The binder covers a largely helical patch of the xanthine and CO dehydrogenases maturation factor (XdhC/CoxF family) from Paracoccaceae. Acidic side chains dot this surface, beside a short loop offering exposed backbone and small nonpolar groups.

Target sequence: MVVFGEGPEADGFAMLAAAAGYPVARPDRARPEEIDPRSAVVLFFHDHERELDILTAALDSDAFWIGAQGSRTAHARRCEGLQDRGVAKPAIDRVRGPIGLIPGTRDPRVLSISVLAEIIEAAR

Starting antibody Fv: VH: QVQLQQSGAELVRPGASVTLSCKASGYPIRIVALHWVKQTPVHGLEWIGTIYAQFGKAAYNQKFKGKAILTAGKSSSTAYMELRSLTSEDSAVYYCTGKFNDIFYWGQGTLVTVSA VL: DVVMTQTPLSLPVSLGDQASISCRSSQSLVSSGGNNNLHWYLQKPGQSPNLLIYKASNRVSGVPDRFSGSGSGTDFTLKISRVEAEDLGVYFCSQYLDDRLTFGGGTKLEIK

Predicted complex (target, then binder):
């Protein structure tokens, strides 16, 4: 797992994934050459520009799952931002959002479980 | 620093095929689209098609389907355009171009001359 | 397909004049994010097109402030407040919506 972001959602997800036995990295930037096909990339950001920088770099990797926290509206805005940067539509479509199997949760613990379950399901 | 470096001028006979290349440096060809454009005095600038290198897929202007085939080599950061069944109407300058961070970058152009 | 109509086709000027070039599209160029996806290029003889203005009104870094872009939706204008010799060449408008490019026919800015 490669986890980006700060705050209870990112911290909670990183702790849950580690407790479940998954390797977890929390780098300050995405380095595509260090993200392999067995990696899932998860963003828990609210800073639009930092998020787009990280997503752009992550999309240059072969990660099997790339997702970012946010509402449907936030996801649409994110995709527009990627498009404005020139990111190709098929690459933008790799970004999952809203993330998690349980929609609309505000509880960081529920979000963490919901997102981890989605990633595990995608890894099958 | 972004650079799109195109292959050199081509002098070819009618009926032949030619493959042009566009090598990207600093342009993230795996995640951004790369476009091919034809320029003639008569028709101006015409979009030929777009290659999505990560996915091995291309989209074409209907006018150029069957004329152009777009491919990309991931390890060399190079995109290719094959022009088939050349006629004098295919004589043109061909560009590769792509958008990254609001800037469109252009290759230097490749002159193709089709002459008997 | 989006059709881009550019006028005039030829614009003779004296150095120091103001120049104005119009570009009209067959459909709105406003993205869902509210940006106008209209771009302006200058092509000098023997060179590839060089981007001047992106998203209708934003100058590329290093482009002199005598260049300004305006307009929205379907009608766009490029203005040059004081034409210099380095500004001569062919100007193109283009649109880039949904990974498809179309171009205006060009405006040749030349000395009277």
């Amino acid at each position: 797992m490669v986890v980006f972001g700060e705050g209870p959602e990112a911290d909670g997800f990183a702790m849950l994934a580690a407790a479940a036995g998954y390797p977890v990295a929390r780098p300050d930037r995405a380095r595509p050459e260090e993200i392999d096909p067995r990696s899932a990339v998860v963003l828990f950001f609210h800073d639009h520009e930092r998020e787009l920088d990280i997503l752009t770099a992550a999309l240059d990797s072969d990660a099997f799952w790339i997702g970012a926290q946010g509402s449907r509206t936030a996801h649409a805005r994110r995709c527009e931002g990627l498009q404005d940067r020139g990111v190709a539509k098929p690459a933008i479509d790799r970004v999952r959002g809203p993330i998690g199997l349980i929609p609309g949760t505000r509880d960081p613990r529920v979000l963490s479980i919901s997102v981890l379950a989605e990633i595990i399901e995608a890894a099958r | 620093q972004v650079q799109l470096q195109q292959s050199g001028a081509e002098l070819v006979r009618p009926g032949a095929s030619v493959t042009l290349s566009c090598k990207a440096s600093g342009y993230p060809i795996r995640i951004v689209a790369l476009h091919w454009v034809k320029q003639t005095p008569v028709h101006g600038l015409e979009w030929i098609g777009t290659i999505y290198a990560q996915f091995g897929k291309a989209a074409y202007n209907q006018k150029f389907k069957g004329k152009a085939i777009l491919t990309a080599g991931k390890s060399s950061s190079t995109a290719y355009m094959e022009l088939r069944s050349l006629t004098s109407e295919d004589s043109a300058v061909y560009y590769c171009t792509g958008k990254f961070n609001d800037i469109f970058y252009w290759g230097q152009g490749t002159l193709v001359t089709v002459s008997a | 397909d989006v059709v881009m109509t550019q006028t005039p086709l030829s614009l003779p000027v004296s150095l120091g004049d103001q120049a104005s070039i119009s570009c009209r599209s067959s459909q709105s160029l406003v993205s869902s994010g509210g940006n106008n996806n209209l771009h302006w290029y200058l092509q000098k003889p023997g060179q590839s097109p060089n981007l001047l203005i992106y998203k209708a009104s934003n100058r590329v870094s290093g482009v002199p402030d005598r260049f300004s872009g305006s307009g929205s939706g379907t009608d766009f204008t490029l203005k040059i407040s004081r034409v210099e010799a380095e500004d001569l060449g062919v100007y193109f408008c283009s649109q880039y919506l949904d990974d498809r490019l179309t171009f205006g026919g060009g405006t040749k800015l030349e000395i009277k």

Binder residues carry HC or LC, for heavy or light chain, and unprefixed residues belong to the target. Numbering is sequential along each chain. All structures and binding outcomes here are computed, and none has been measured.

Problem: What do HC Tyr52→Met in CDR-H2 and LC Ser32→Asn in CDR-L1 do to the starting design?

Solution: The mutant is predicted to bind worse and is dropped. HC Tyr52 normally rests against Ala88 and Pro90, and LC Ser32 hydrogen-bonds to Glu80. The mutant cannot be placed reliably, so its contacts are unknown.

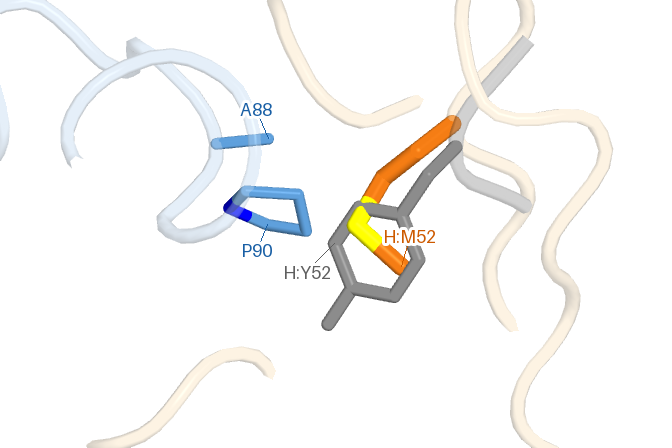
HC Tyr52→Met near Ala88 and Pro90, with the old side chain gray, the new one orange and target residues blue. Each close-up shows one of several predicted models, with close polar atoms joined by dashes; the description keeps to bonds found in a majority of the models.

Problem: How do HC Phe55→Leu in CDR-H2 and HC Asp102→Tyr in CDR-H3 fare?

Solution: Predicted affinity is about the same, so the start stays. Leucine keeps the phenylalanine's contact with Pro90 but leaves Ala91 and Arg94. The tyrosine lies against Asp84 and bonds to it backbone to backbone, where the aspartate only grazes it. Gains and losses may cancel.

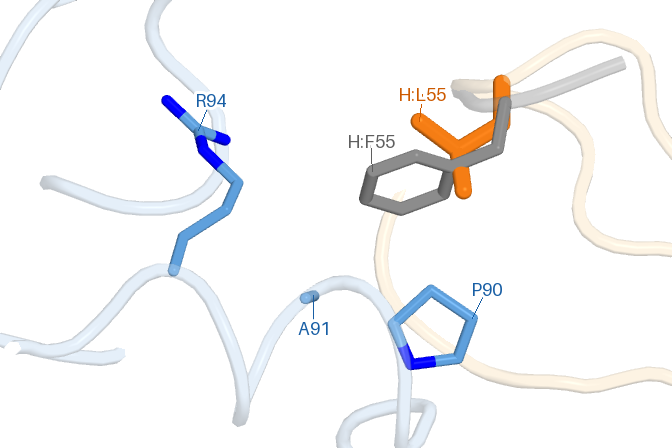
HC Phe55→Leu beside Pro90, Ala91 and Arg94.

Problem: What follows from HC Gln54→Glu in CDR-H2 with LC Asn35→Tyr in CDR-L1?

Solution: The predicted effect is neutral, and neither is kept. Glutamate gives up the glutamine's hydrogen bonds to Arg94 and the Leu59 backbone. Tyrosine may compensate by turning a faint touch on Asp84 into packing and a hydrogen bond.

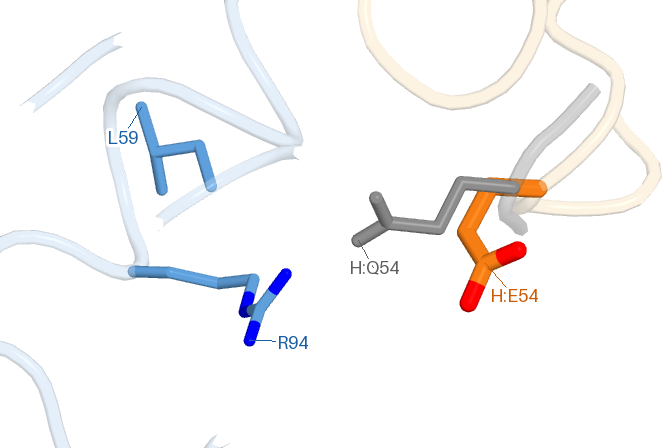
HC Gln54→Glu with Leu59 and Arg94.

Problem: What about HC Phe100→Tyr in CDR-H3 and LC Asp98→Glu in CDR-L3?

Solution: Predicted binding hardly moves, and the start remains. Before and after, these positions only brush Arg85 and Gln83 respectively, so the added hydroxyl and methylene probably have little to engage.

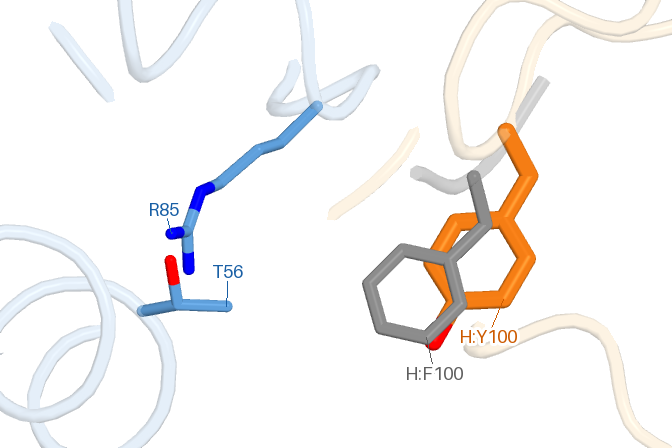
HC Phe100→Tyr with Thr56 and Arg85.

Problem: How does the design respond to HC Ile31→Trp in CDR-H1 and LC Gly33→Lys in CDR-L1?

Solution: It is about as likely to bind, by the model, so both are left behind. Tryptophan trades the isoleucine's Thr56 and Leu59 contacts for Gly86 and Val87, keeping the backbone bond to Ala88. Lysine adds packing along Arg77 and Glu80 and a salt bridge to Asp84, but HC Gln54 releases Arg94.

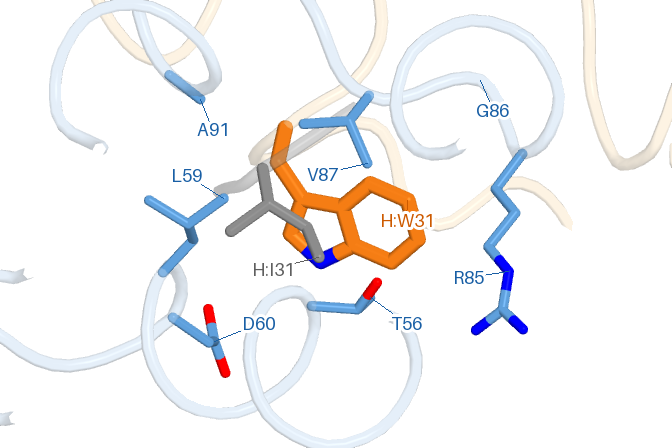
HC Ile31→Trp among Thr56, Leu59, Asp60, Gly86 and Val87.

Problem: What happens with HC Tyr52→Lys and LC Asp98→Asn?

Solution: Predicted affinity is far lower, and the mutant is discarded. No trustworthy structure emerges. Both mutants lacking HC Tyr52 fall behind, suggesting that its ring suits Ala88 and Pro90 better than a flexible chain does, though neither isolates it.

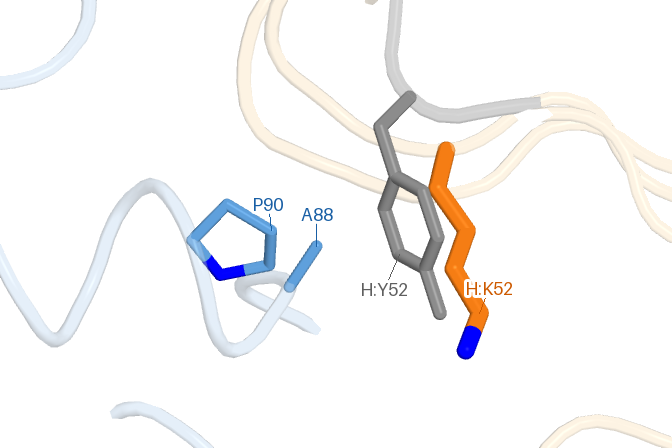
HC Tyr52→Lys near Ala88 and Pro90.

Problem: Where do HC Ala33→Ser in CDR-H1 and LC Gly33→Phe lead?

Solution: This mutant is predicted to bind better and becomes the best design so far. Serine firms up a marginal contact with Ala88. Phenylalanine exchanges the glycine's backbone bond to Glu80 for a ring laid across Ala76, Arg77 and Glu80, while HC Lys99 and HC Asp102 engage Asp84. Covering the helix plausibly helps, but the credit cannot be divided.

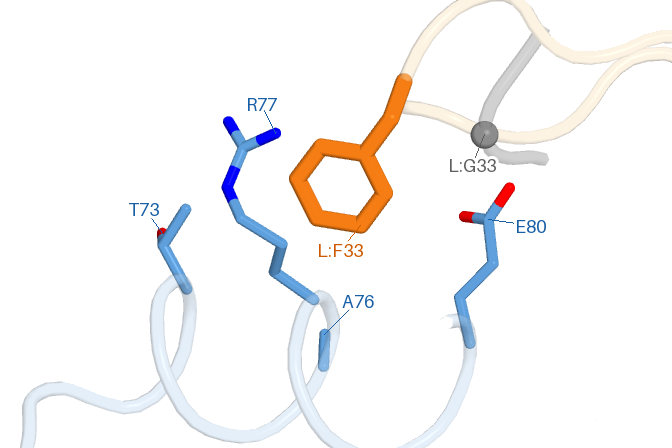
LC Gly33→Phe with Thr73, Ala76, Arg77 and Glu80.

Problem: What do HC Phe55→Tyr and, in CDR-L1, LC Ser31→Ile do?

Solution: The predicted effect is strongly negative, so neither stays. Tyrosine keeps Pro90 and Ala91 but loses Arg94, and neighbouring HC Gln54 loses its hydrogen bonds. Isoleucine lacks the hydroxyl with which serine bonds to Glu80. Similar CDR-H2 losses are tolerated in earlier mutants, which casts suspicion on removing the serine without proving the case.

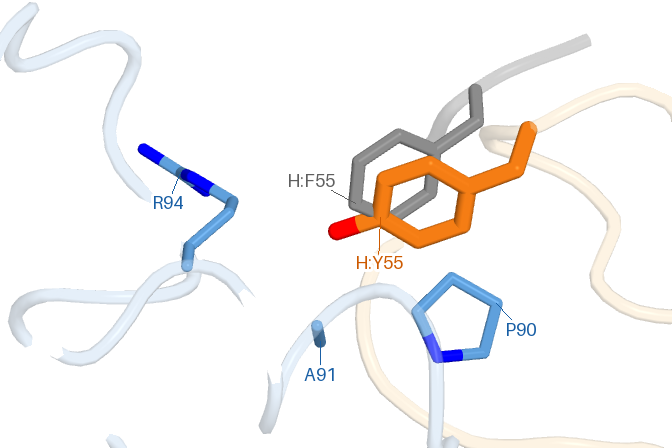
HC Phe55→Tyr beside Pro90, Ala91 and Arg94.

Problem: How do HC Ile31→Met and, in CDR-H3, HC Asn101→Arg perform?

Solution: The mutant is predicted to bind much more weakly and is set aside. Methionine leans on Thr56 instead of Asp60, and HC Gln54 lets go of Arg94. Yet the changed positions retain their backbone bonds to Ala88 and Arg85, so the contacts do not explain so large a drop.

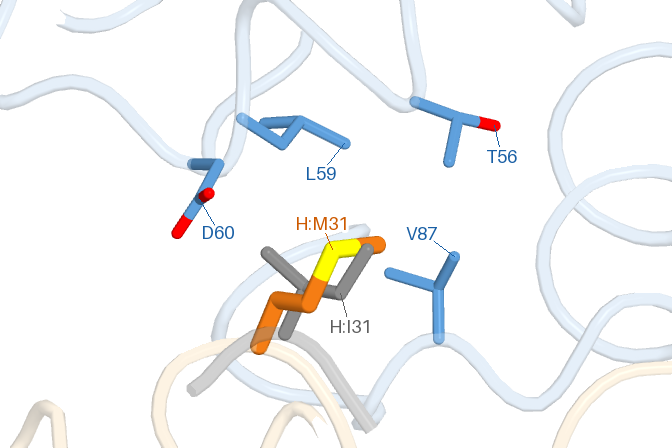
HC Ile31→Met among Thr56, Leu59, Asp60 and Val87.

Problem: What results from HC Arg30→Lys in CDR-H1 with LC Asn35→Lys?

Solution: Predicted affinity holds level, and the best design so far stands. At HC 30, arginine pairs with Asp60 and Asp62, whereas lysine, with its smaller charged group, pairs only with Asp60. LC 35 swaps a hydrogen bond to Glu80 for a salt bridge to Asp84.

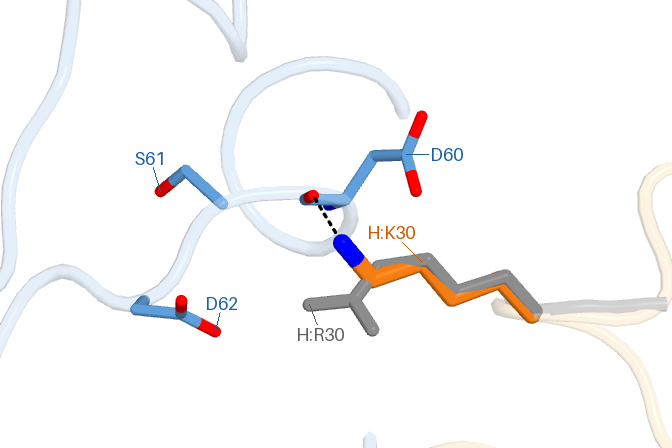
HC Arg30→Lys with Asp60, Ser61 and Asp62.

Problem: What is the effect of HC Pro28→Asn in CDR-H1 and LC Tyr96→Asp in CDR-L3?

Solution: The predicted effect is positive, and both carry forward. Asparagine hydrogen-bonds to Asp60, where proline makes no lasting contact. LC 96 only skims Gln83 either way. HC Ser33 and HC Lys99 gain bonds to the backbones of Gly86 and Gln83, although the lysine loses its Asp84 salt bridge, so any benefit may be partly indirect.

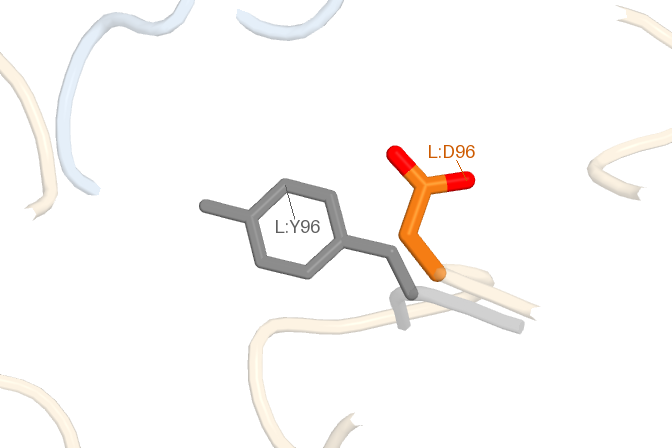
LC Tyr96→Asp, with no target residue near enough to draw.

Problem: How do LC Ser32→Arg and LC Asn37→Tyr, both in CDR-L1, fare?

Solution: The mutant is predicted to bind more tightly, making it the best design so far. Neither old residue holds the target steadily at this stage. Arginine now reaches Ala76, and tyrosine lies against Glu80 and Asp84 while hydrogen-bonding to them. The longer side chains seem to close a gap to the helix.

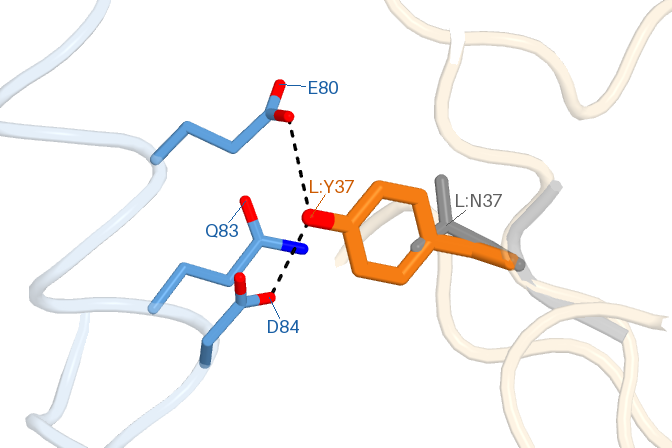
LC Asn37→Tyr with Glu80, Gln83 and Asp84.

Problem: What comes of HC Arg30→Tyr with LC Leu97→Phe in CDR-L3?

Solution: Predicted binding is similar, and neither is adopted. Tyrosine replaces the salt bridges with packing against Asp60 and a hydrogen bond to Asp62, so positive charge appears optional here. LC 97 bonds to Gln83 through the backbone with either side chain.

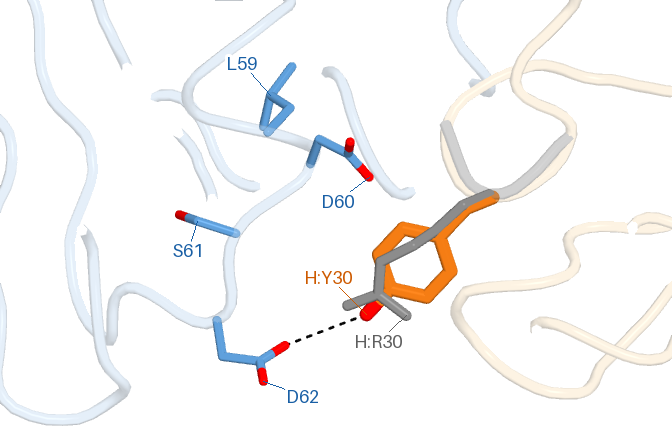
HC Arg30→Tyr with Leu59, Asp60, Ser61 and Asp62.

Problem: What about HC Asn28→Arg and HC Asn101→Asp?

Solution: Predicted affinity is essentially unchanged, so both asparagines stay. At HC 28, the hydrogen bond to Asp60 becomes a salt bridge, perhaps an even trade once the cost of shedding water is paid. HC 101 remains on the fringe of Asp84 and Arg85.

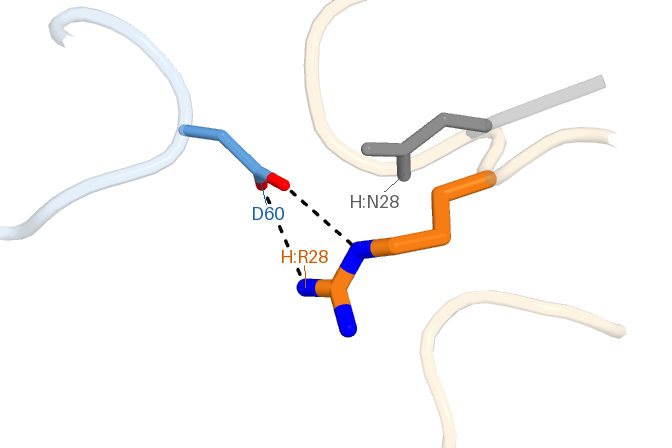
HC Asn28→Arg beside Asp60.

Problem: How does the design take HC Ser33→Leu and HC Asn101→Thr?

Solution: It is less likely to bind, by the model, and both are rejected. Leucine preserves the backbone bond to Gly86 and adds contact with Ala88, while threonine stays as peripheral as asparagine. The contacts leave the decline unexplained, though leucine might crowd a site that accepts alanine and serine.

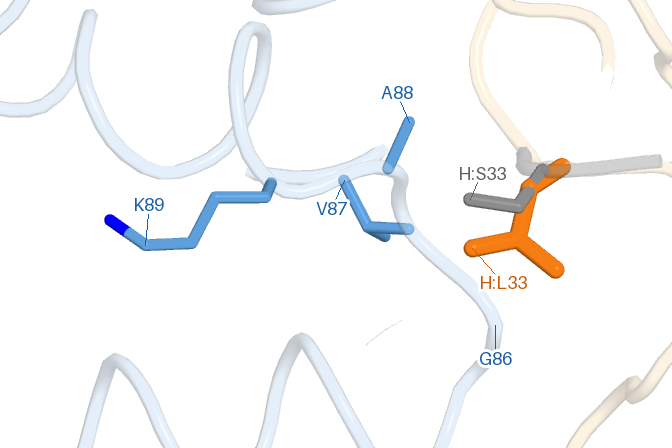
HC Ser33→Leu along Gly86, Val87, Ala88 and Lys89.

The overall best design, predicted to bind far better than the start, combines HC Pro28→Asn, HC Ala33→Ser, LC Ser32→Arg, LC Gly33→Phe, LC Asn37→Tyr and LC Tyr96→Asp.

Final sequence: VH: QVQLQQSGAELVRPGASVTLSCKASGYNIRIVSLHWVKQTPVHGLEWIGTIYAQFGKAAYNQKFKGKAILTAGKSSSTAYMELRSLTSEDSAVYYCTGKFNDIFYWGQGTLVTVSA VL: DVVMTQTPLSLPVSLGDQASISCRSSQSLVSRFGNNYLHWYLQKPGQSPNLLIYKASNRVSGVPDRFSGSGSGTDFTLKISRVEAEDLGVYFCSQDLDDRLTFGGGTKLEIK

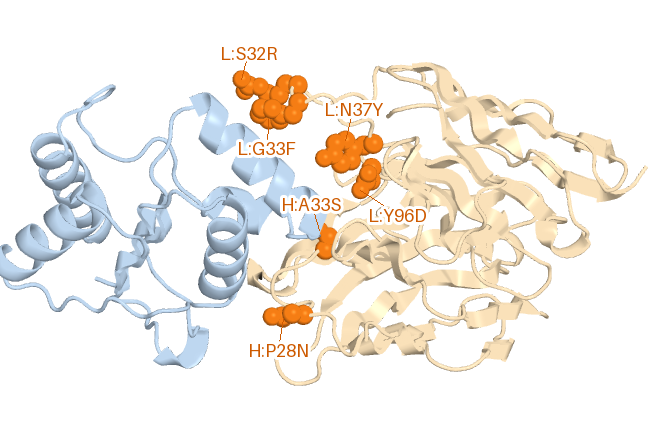
The final complex, with the target pale blue, the binder pale orange and side chains that differ from the start as orange spheres.

Against this target, the predictions favor a CDR-L1 that covers the helix from Thr73 to Asp84: a long side chain at LC 32, an aromatic ring at LC 33 and tyrosine at LC 37. Polar LC Ser31 and LC Asn35 bond to Glu80, and LC Lys55 pairs with Asp84.

On the heavy chain, they favor hydrogen-bond donors at HC 28 and HC 30 facing the Asp60 and Asp62 patch, isoleucine at HC 31, and a small residue at HC 33, where backbone meets backbone along the target's loop. HC Tyr52 and HC Phe55 supply rings around Pro90, with HC Gln54 bonding alongside.

Because changes come in pairs, the cautions are tentative. The predictions argue against flexible replacements for HC Tyr52, against HC Tyr55 with LC Ile31, against HC Met31 with HC Arg101, and against HC Leu33 with HC Thr101.